The target is a bacterial Activator of Hsp90 ATPase homologue 1/2-like C-terminal domain-containing protein.

Target sequence: MIKKEYHIFAPQTKVWDTLTNPKTIEAWGAVPAKMTDKKDFKFSLWGGSIHGTNLEVIPEKKLVREWYSDDDPETATKVTFTLTHKEGCTTLKLTHSGASSRNFDSIDKGWDDYYLGEIKKLLEKSN

Starting nanobody, numbered sequentially rather than by an antibody scheme: QWQLVESGGGLVQAGGSLRLSCTASGFNVRIKNAAWYRQTAGNEREWVAFIGDARFRVYAKSVKGRFTISRDNAKNTVYLQMNSLKPEDTAVYYCATRLDTDDDDFELHWGQGTPVTVSS

Modelled complex:
């Protein structure tokens, strides 16, 4: 299981927006994006290279997704984002379960290099 | 202070090839990531391809296997190699980039557009 914890100096609503609003998602680099904050929405990132379904949505607090990658298209995985906020800082926690051991290191690094790291950079650059 | 310039378009017969270029020039500017879009009259821009790091590339289904996106960081340039061109590839092609500058607002920047016409 992959686990990440990011501390982002931004309001919780803005961090939520980077996970759910396709305009903001494209701003940090997942082009093109189809996304909403609705349960059962079939999303795509990077033109479908990452895709899946919103399984659970608790606005601004929790997002659970069924998650597929074109590199391993028959392996359903599960990604959970949780947000908490204290004193001007949003803690974004990620868990990613079900990734094969073969792809673990590349997925783990990809979260930092192409996803979570880009979100943090976007939000803290515009502060 | 910086400029985004597209080139390489034109008229080509079906089955032919073209290479589009998108170059960022200016002081302390570097392409962070880029995409190509295309647009026909009366329609919205259609995504074609994306390149992040030199290893991370994605393609629209309509061009996969025929088009290749690449970059040369020393030249601050992104390329779209278009092979086996079809009349339905006729469009104005736009590069869309995020630039890494000292004052960058992390906004998506568009080129001027490069017409490509594929004749039968």
């Amino acid at each position: 299981m992959i686990k990440k914890e990011y501390h982002i100096f931004a309001p919780q609503t803005k961090v939520w927006d980077t996970l759910t609003n396709p305009k903001t998602i494209e701003a940090w680099g997942a082009v093109p994006a189809k996304m909403t904050d609705k349960k059962d929405f079939k999303f795509s990132l990077w033109g479908g290279s990452i895709h899946g379904t919103n399984l659970e949505v608790i606005p601004e607090k929790k997002l659970v997704r069924e998650w597929y990658s074109d590199d391993d298209p028959e392996t359903a995985t599960k990604v959970t984002f949780t947000l908490t906020h204290k004193e001007g800082c949003t803690t974004l926690k990620l868990t990613h379960s079900g990734a094969s051991s073969r792809n673990f290191d590349s997925i783990d690094k990809g979260w930092d290099d192409y996803y979570l790291g880009e979100i943090k950079k976007l939000l803290e650059k515009s502060n | 202070q910086w400029q985004l310039v597209e080139s390489g378009g034109g008229l080509v017969q079906a089955g032919g090839s073209l290479r589009l270029s998108c170059t960022a020039s200016g002081f302390n500017v570097r392409i962070k990531n880029a995409a190509w879009y295309r647009q026909t009259a009366g329609n919205e821009r259609e995504w074609v391809a994306f390149i992040g790091d030199a290893r991370f590339r994605v393609y629209a289904k309509s061009v996969k296997g025929r088009f290749t996106i690449s970059r040369d960081n020393a030249k601050n340039t992104v390329y779209l190699q278009m092979n086996s061109l079809k009349p339905e590839d006729t469009a104005v092609y736009y590069c869309a980039t995020r630039l890494d500058t000292d004052d960058d607002d992390f906004e998506l920047h568009w080129g001027q557009g490069t017409p490509v016409t594929v004749s039968s």

All structures and binding outcomes here are computed predictions, and none has been checked by experiment.

What happens when the binder's Phe106, in CDR3, changes to Val? Computed binding goes up. Phe106 rests against the target's Leu122, whereas the smaller Val sits against target Lys23 and Ala27 on another helix. Binder Asn33 gains a hydrogen bond to the backbone of target Glu26, and binder Arg98 gains packing and a salt bridge with the same residue, so the benefit may extend beyond Val itself. This variant becomes the reference, the best design so far, on which the next change is made.

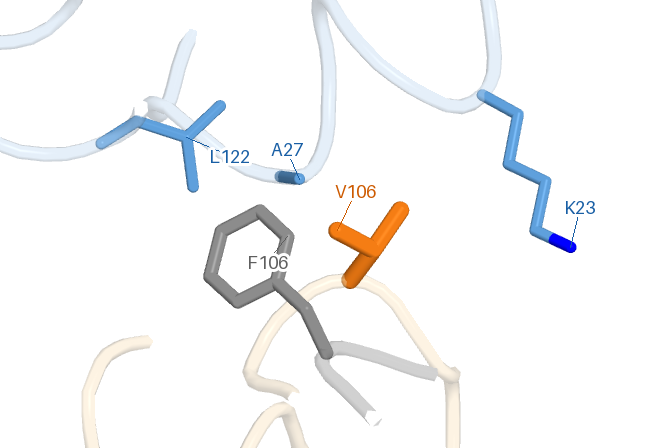
Phe106 to Val, with the old binder overlaid on the new pose, the old side chain in gray, the new one in orange and target Lys23, Ala27 and Leu122 in blue. In every panel, a dashed line is a polar contact in that particular model; the text follows the consensus of the predictions, so the two can differ.

How does the binder respond to changing Phe50 to Arg in CDR2? Predicted affinity is far lower. Phe50 lies against target Gly29, Val31 and Trp46, and with Arg there is no reliable model of the complex. The likely problem is that this largely nonpolar patch offers little to compensate for burying a charge.

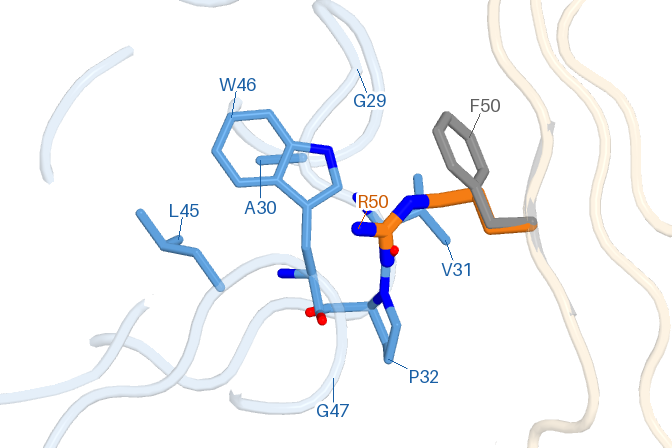
Phe50 to Arg, with the variant overlaid on the earlier pose, near target Gly29, Val31 and Trp46.

What about Lys32 to Arg in CDR1, which keeps the positive charge? The variant scores below the reference. Lys32 only grazes target Ala27, Trp28 and Glu118, and the Arg version cannot be placed with confidence. Such light contacts do not explain the loss.

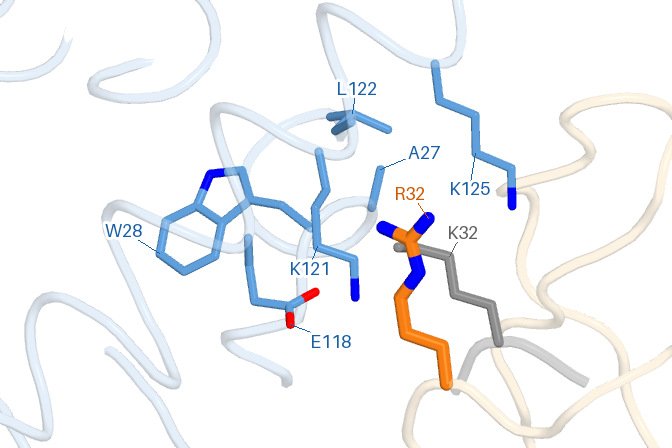
Lys32 to Arg, shown with target Ala27, Trp28, Glu118 and Lys121.

Does it matter if Arg98, in CDR3, changes to Lys? Computed binding falls sharply. In the reference, Arg98 leans on target Glu26 and Ala27 and forms a salt bridge with Glu26, while the Lys variant has no dependable pose. Charge alone seems insufficient here, perhaps because Lys lacks the reach and the flat, hydrogen-bonding guanidinium group of Arg.

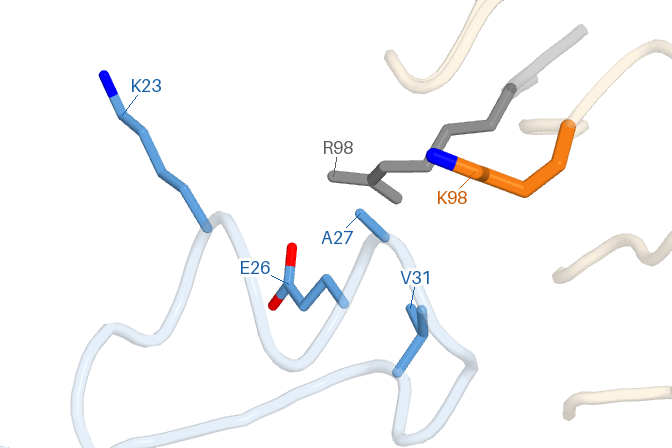
Arg98 to Lys beside target Lys23, Glu26, Ala27 and Val31.

And the same swap in CDR2, Arg55 to Lys? This is a much poorer predicted binder. Arg55 makes only glancing contact with target Asp113 and Tyr114, yet with Lys the binding arrangement becomes uncertain. The contacts leave the size of this drop unexplained.

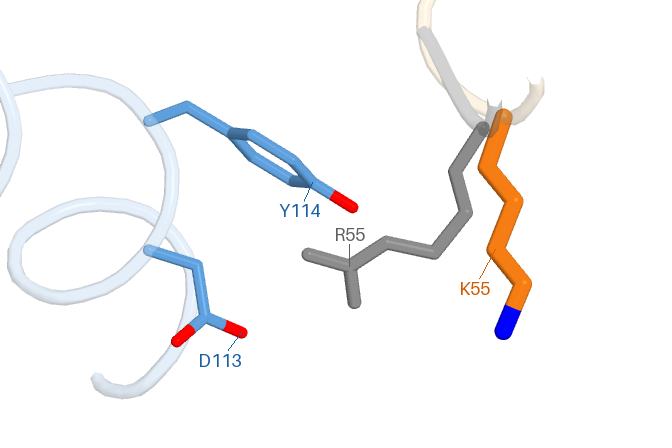
Arg55 to Lys near target Asp113 and Tyr114, with the variant superimposed on the earlier pose.

What does changing Asn33 to Phe do in CDR1? Predicted affinity is far higher. Asn33 offers a hydrogen bond to the backbone of target Glu26, whereas the Phe ring spreads across target Ala27, Trp28, Gly29 and Val31, where a helix gives way to a loop. Covering this surface is probably worth more than the polar contact it replaces.

Other binder residues adjust too. Asp53 now touches and hydrogen bonds to target Tyr114, and Arg98 trades its packing and salt bridge for a hydrogen bond to the backbone of target Ala27. The new reference carries Phe33 and Val106.

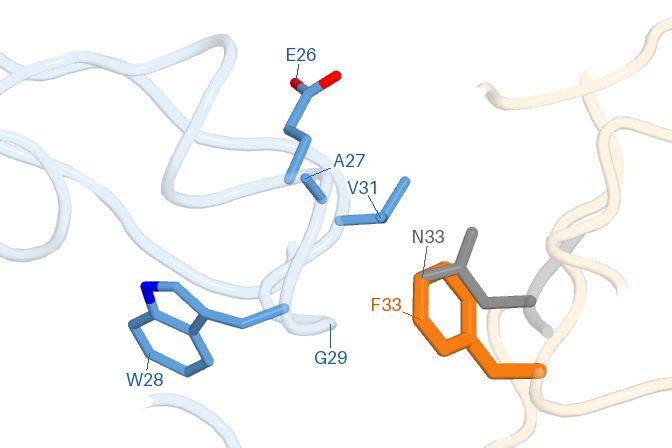
Asn33 to Phe against the target stretch from Glu26 to Gly29, along with Val31.

How does a small acidic residue fare there, with Phe33 changed to Asp? It scores far below the reference. No trustworthy pose emerges once the ring is taken off target Ala27, Trp28, Gly29 and Val31. Asp presumably covers too little of the patch, and its charge would be costly to remove from water.

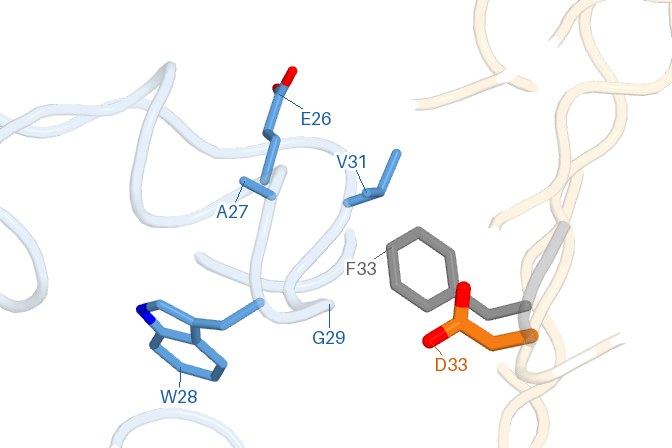
Phe33 to Asp, with target Glu26, Ala27, Trp28, Gly29 and Val31.

What if Phe33 changes to Leu, staying hydrophobic? Computed binding goes down steeply. Of the surface that Phe covers, Leu reaches only target Gly29. An unfavorable approach between binder Arg98 and target Lys125, both positive, disappears without rescuing the variant. The position appears to need the breadth and flatness of a ring as well as its greasiness.

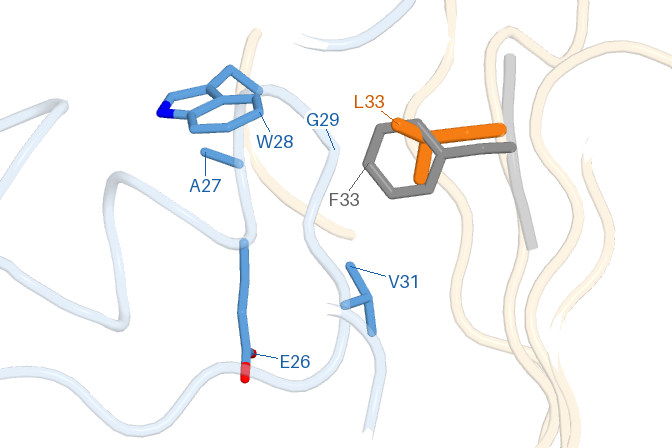
Phe33 to Leu beside target Ala27, Trp28, Gly29 and Val31.

Where does Phe33 to Tyr, which keeps the ring, come out? Its predicted affinity is also much lower. Tyr still meets target Gly29 and Val31 and adds a hydrogen bond to the backbone of target Glu26, but it loses the packing against Ala27 and Trp28. Accommodating the hydroxyl may pull the ring out of place. Both Asn and Tyr bond to that backbone, and both trail far behind Phe, which stays.

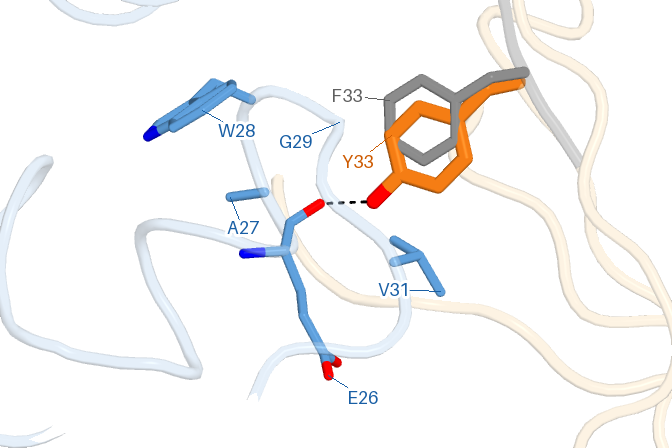
Phe33 to Tyr, shown with target Glu26 through Gly29 and Val31.

What comes of changing Leu108 to Phe in CDR3? The result is a poorer predicted binder. Leu108 merely brushes target Glu26, while Phe settles against both Glu26 and Val31. The added packing does not account for the decline, and it shows that more contact need not improve a prediction.

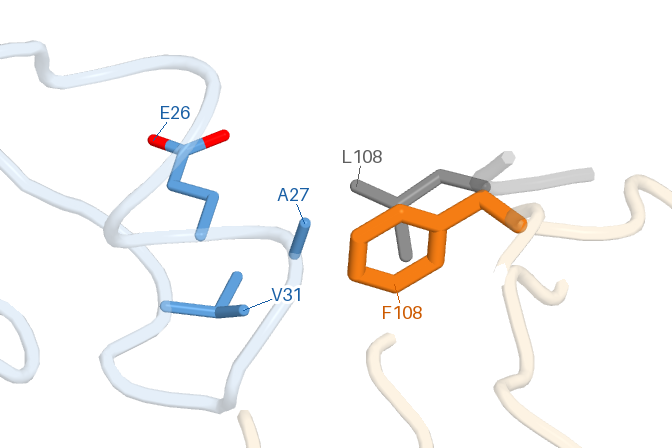
Leu108 to Phe next to target Glu26, Ala27 and Val31.

Back in CDR2, how does Phe56 to Met compare? Computed binding goes down. Either side chain lies against target Trp46 and Tyr114, but with Met, binder Asp53 loses its hydrogen bond and packing with Tyr114. That neighboring loss may be the cost, with the flexible Met supporting the local arrangement less well.

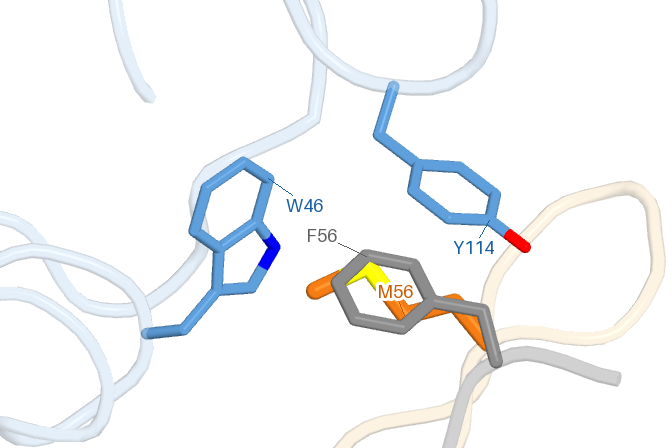
Phe56 to Met with target Trp46 and Tyr114.

What is the effect of Gly52 to Tyr, also in CDR2? The variant scores above the reference. Gly52 has no lasting contact with the target, while Tyr hydrogen bonds to the backbone of target Trp28 and fits against Gly29, Tyr114 and Glu118. It seems to fill space that was going unused.

CDR3 contacts shift as well. Binder Arg98 regains its packing against target Ala27, the backbone of binder Asp100 bonds to target Lys125, and binder Asp104 pairs with target Lys14, while binder Val106 gives up a contact it had acquired with target Leu122. Tyr52 joins Phe33 and Val106 in the reference.

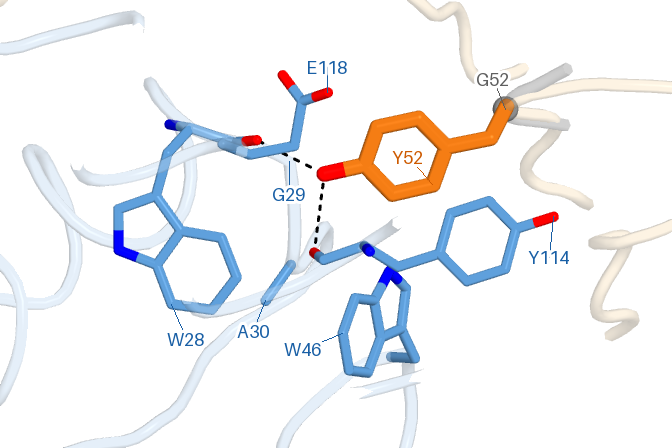
Gly52 to Tyr among target Trp28, Gly29, Tyr114 and Glu118.

What if that Tyr52 changes to Lys? Predicted affinity is about the same. Lys keeps contact with target Tyr114 and forms a salt bridge with target Glu118, but lacks the bond to Trp28 and the packing against Gly29. Binder Asp104 loses its contacts with target Lys14 and Leu122, while binder Lys32 no longer sits near the like charge of target Lys121. Gains and losses plausibly cancel, and the reference keeps Tyr.

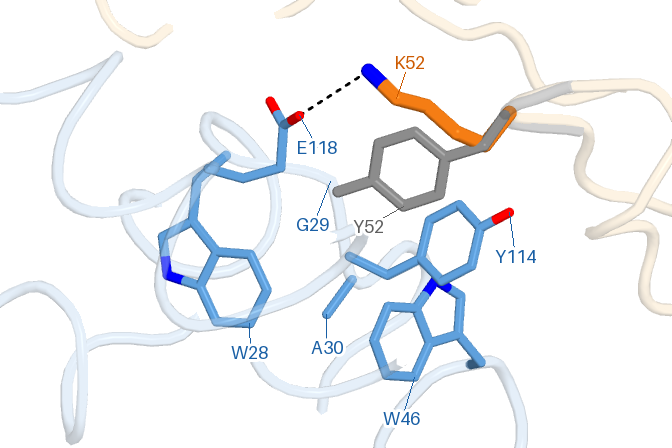
Tyr52 to Lys, shown with target Trp28, Gly29, Tyr114 and Glu118.

How does Asp102 to Ile play out in CDR3? Computed binding holds roughly level. Asp102 just skims target Lys125, and Ile finds no consistent partner. Nearby contacts reshuffle: for example, binder Asp100 gains a salt bridge with target Lys125 as binder Asp104 loses its own with target Lys14. Position 102 appears to contribute little directly, and the change is not kept.

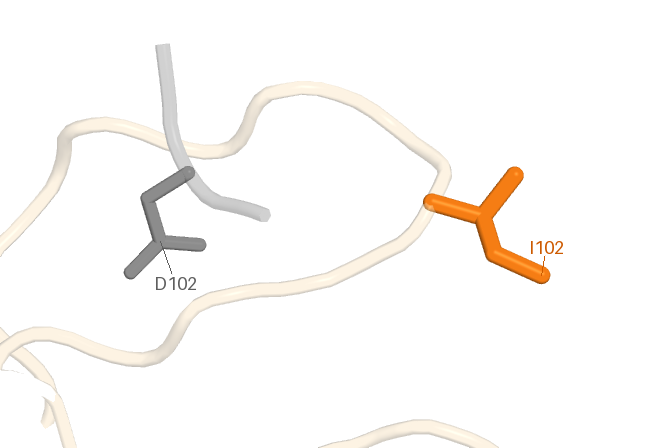
Asp102 to Ile, with the old binder overlaid on the new pose and no target residue near enough to draw.

What happens with Phe56 changed to Val in CDR2? It scores about even with the reference. Val stays against target Tyr114 but no longer reaches Trp46. Elsewhere, binder Val106 picks up target Lys23 and Ala27, while binder Tyr37 and Asp104 lose packing against target Val31 and Leu122, respectively.

A ring at 56 therefore looks dispensable, at least with Tyr52 present. Unlike Met, Val costs binder Asp53 no contacts, although the two changes are made on different references and cannot be compared directly. Phe56 remains.

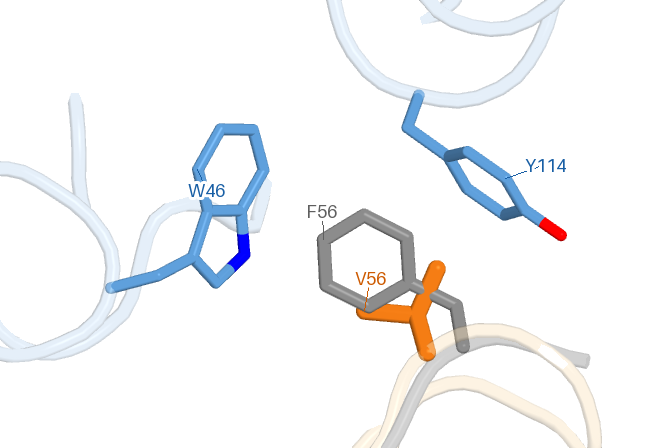
Phe56 to Val beside target Trp46 and Tyr114.

With Tyr52 now in place, how does Phe33 to Asp fare in CDR1? Predicted affinity is again far lower. Where Phe spans target Ala27, Trp28, Gly29 and Val31, Asp hardly reaches Gly29. The binder shifts on the target, its Phe50 comes away from target Gly29 and Val31, and its Asp100 loses the backbone bond to target Lys125. This suggests that Phe33 helps seat the surrounding interface in a way Tyr52 cannot replace.

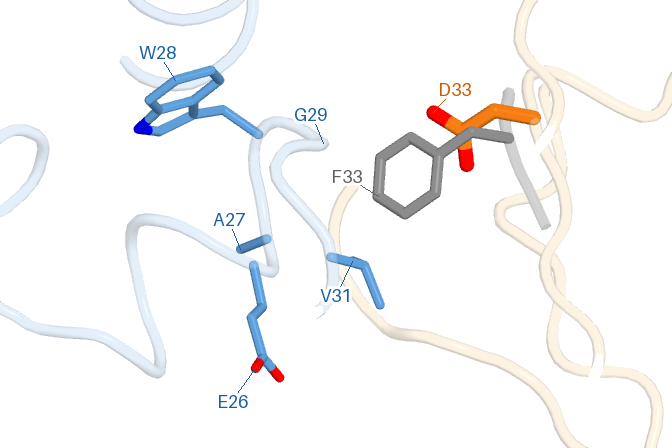
Phe33 to Asp, drawn with target Glu26 through Gly29 and Val31.

The best design overall combines Phe106 to Val, Asn33 to Phe and Gly52 to Tyr. It is a far better predicted binder than the starting nanobody, and its interface is modelled with confidence.

Final sequence: QWQLVESGGGLVQAGGSLRLSCTASGFNVRIKFAAWYRQTAGNEREWVAFIYDARFRVYAKSVKGRFTISRDNAKNTVYLQMNSLKPEDTAVYYCATRLDTDDDDVELHWGQGTPVTVSS

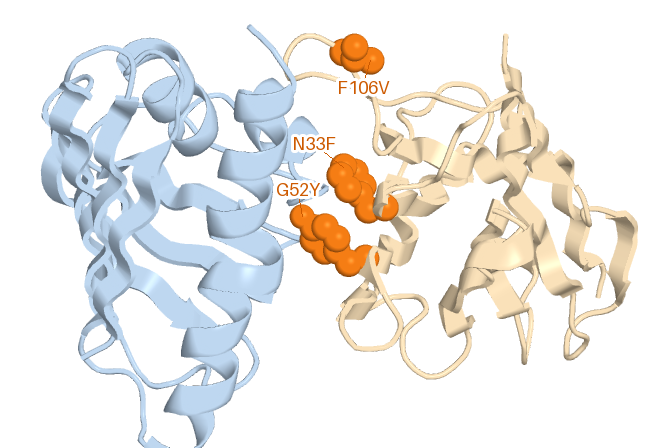
The whole final complex, with the target in pale blue, the binder in pale orange and the side chains that differ from the start as orange spheres.

So what does this target want from a binder? The predictions favor aromatic cover over the target surface around Ala27, Trp28, Gly29, Val31 and Trp46. Binder position 33 shows this most clearly, with Phe far ahead of Asn, Asp, Leu and Tyr. Binder Phe50 shares that patch, and the framework residues Tyr37 and Trp47, along with Val58 in CDR2, extend the packing, though those three are untested.

Around target Tyr114 and Glu118, the predictions allow more choice. Binder position 52 benefits from a side chain long enough to reach them, with Tyr and Lys about equal. Position 56 accepts Phe or Val, and the hydrogen bond from binder Asp53 to target Tyr114 looks worth preserving.

In CDR3, the predictions prefer Arg at 98, Val over Phe at 106 and Leu over Phe at 108, while 102 takes Asp or Ile alike. In the final model, binder Asp104 and Glu107 form salt bridges with target Lys14 and Lys23, respectively, although no variant isolates their value.

The changes to avoid are those that put charge on the central nonpolar patch, as Asp33 and Arg50 do in the binder, or that give up ring packing there for a hydrogen bond. Nor should Lys and Arg be treated as interchangeable: computed binding favors keeping the binder's Lys32, Arg55 and Arg98, even where their contacts look slight.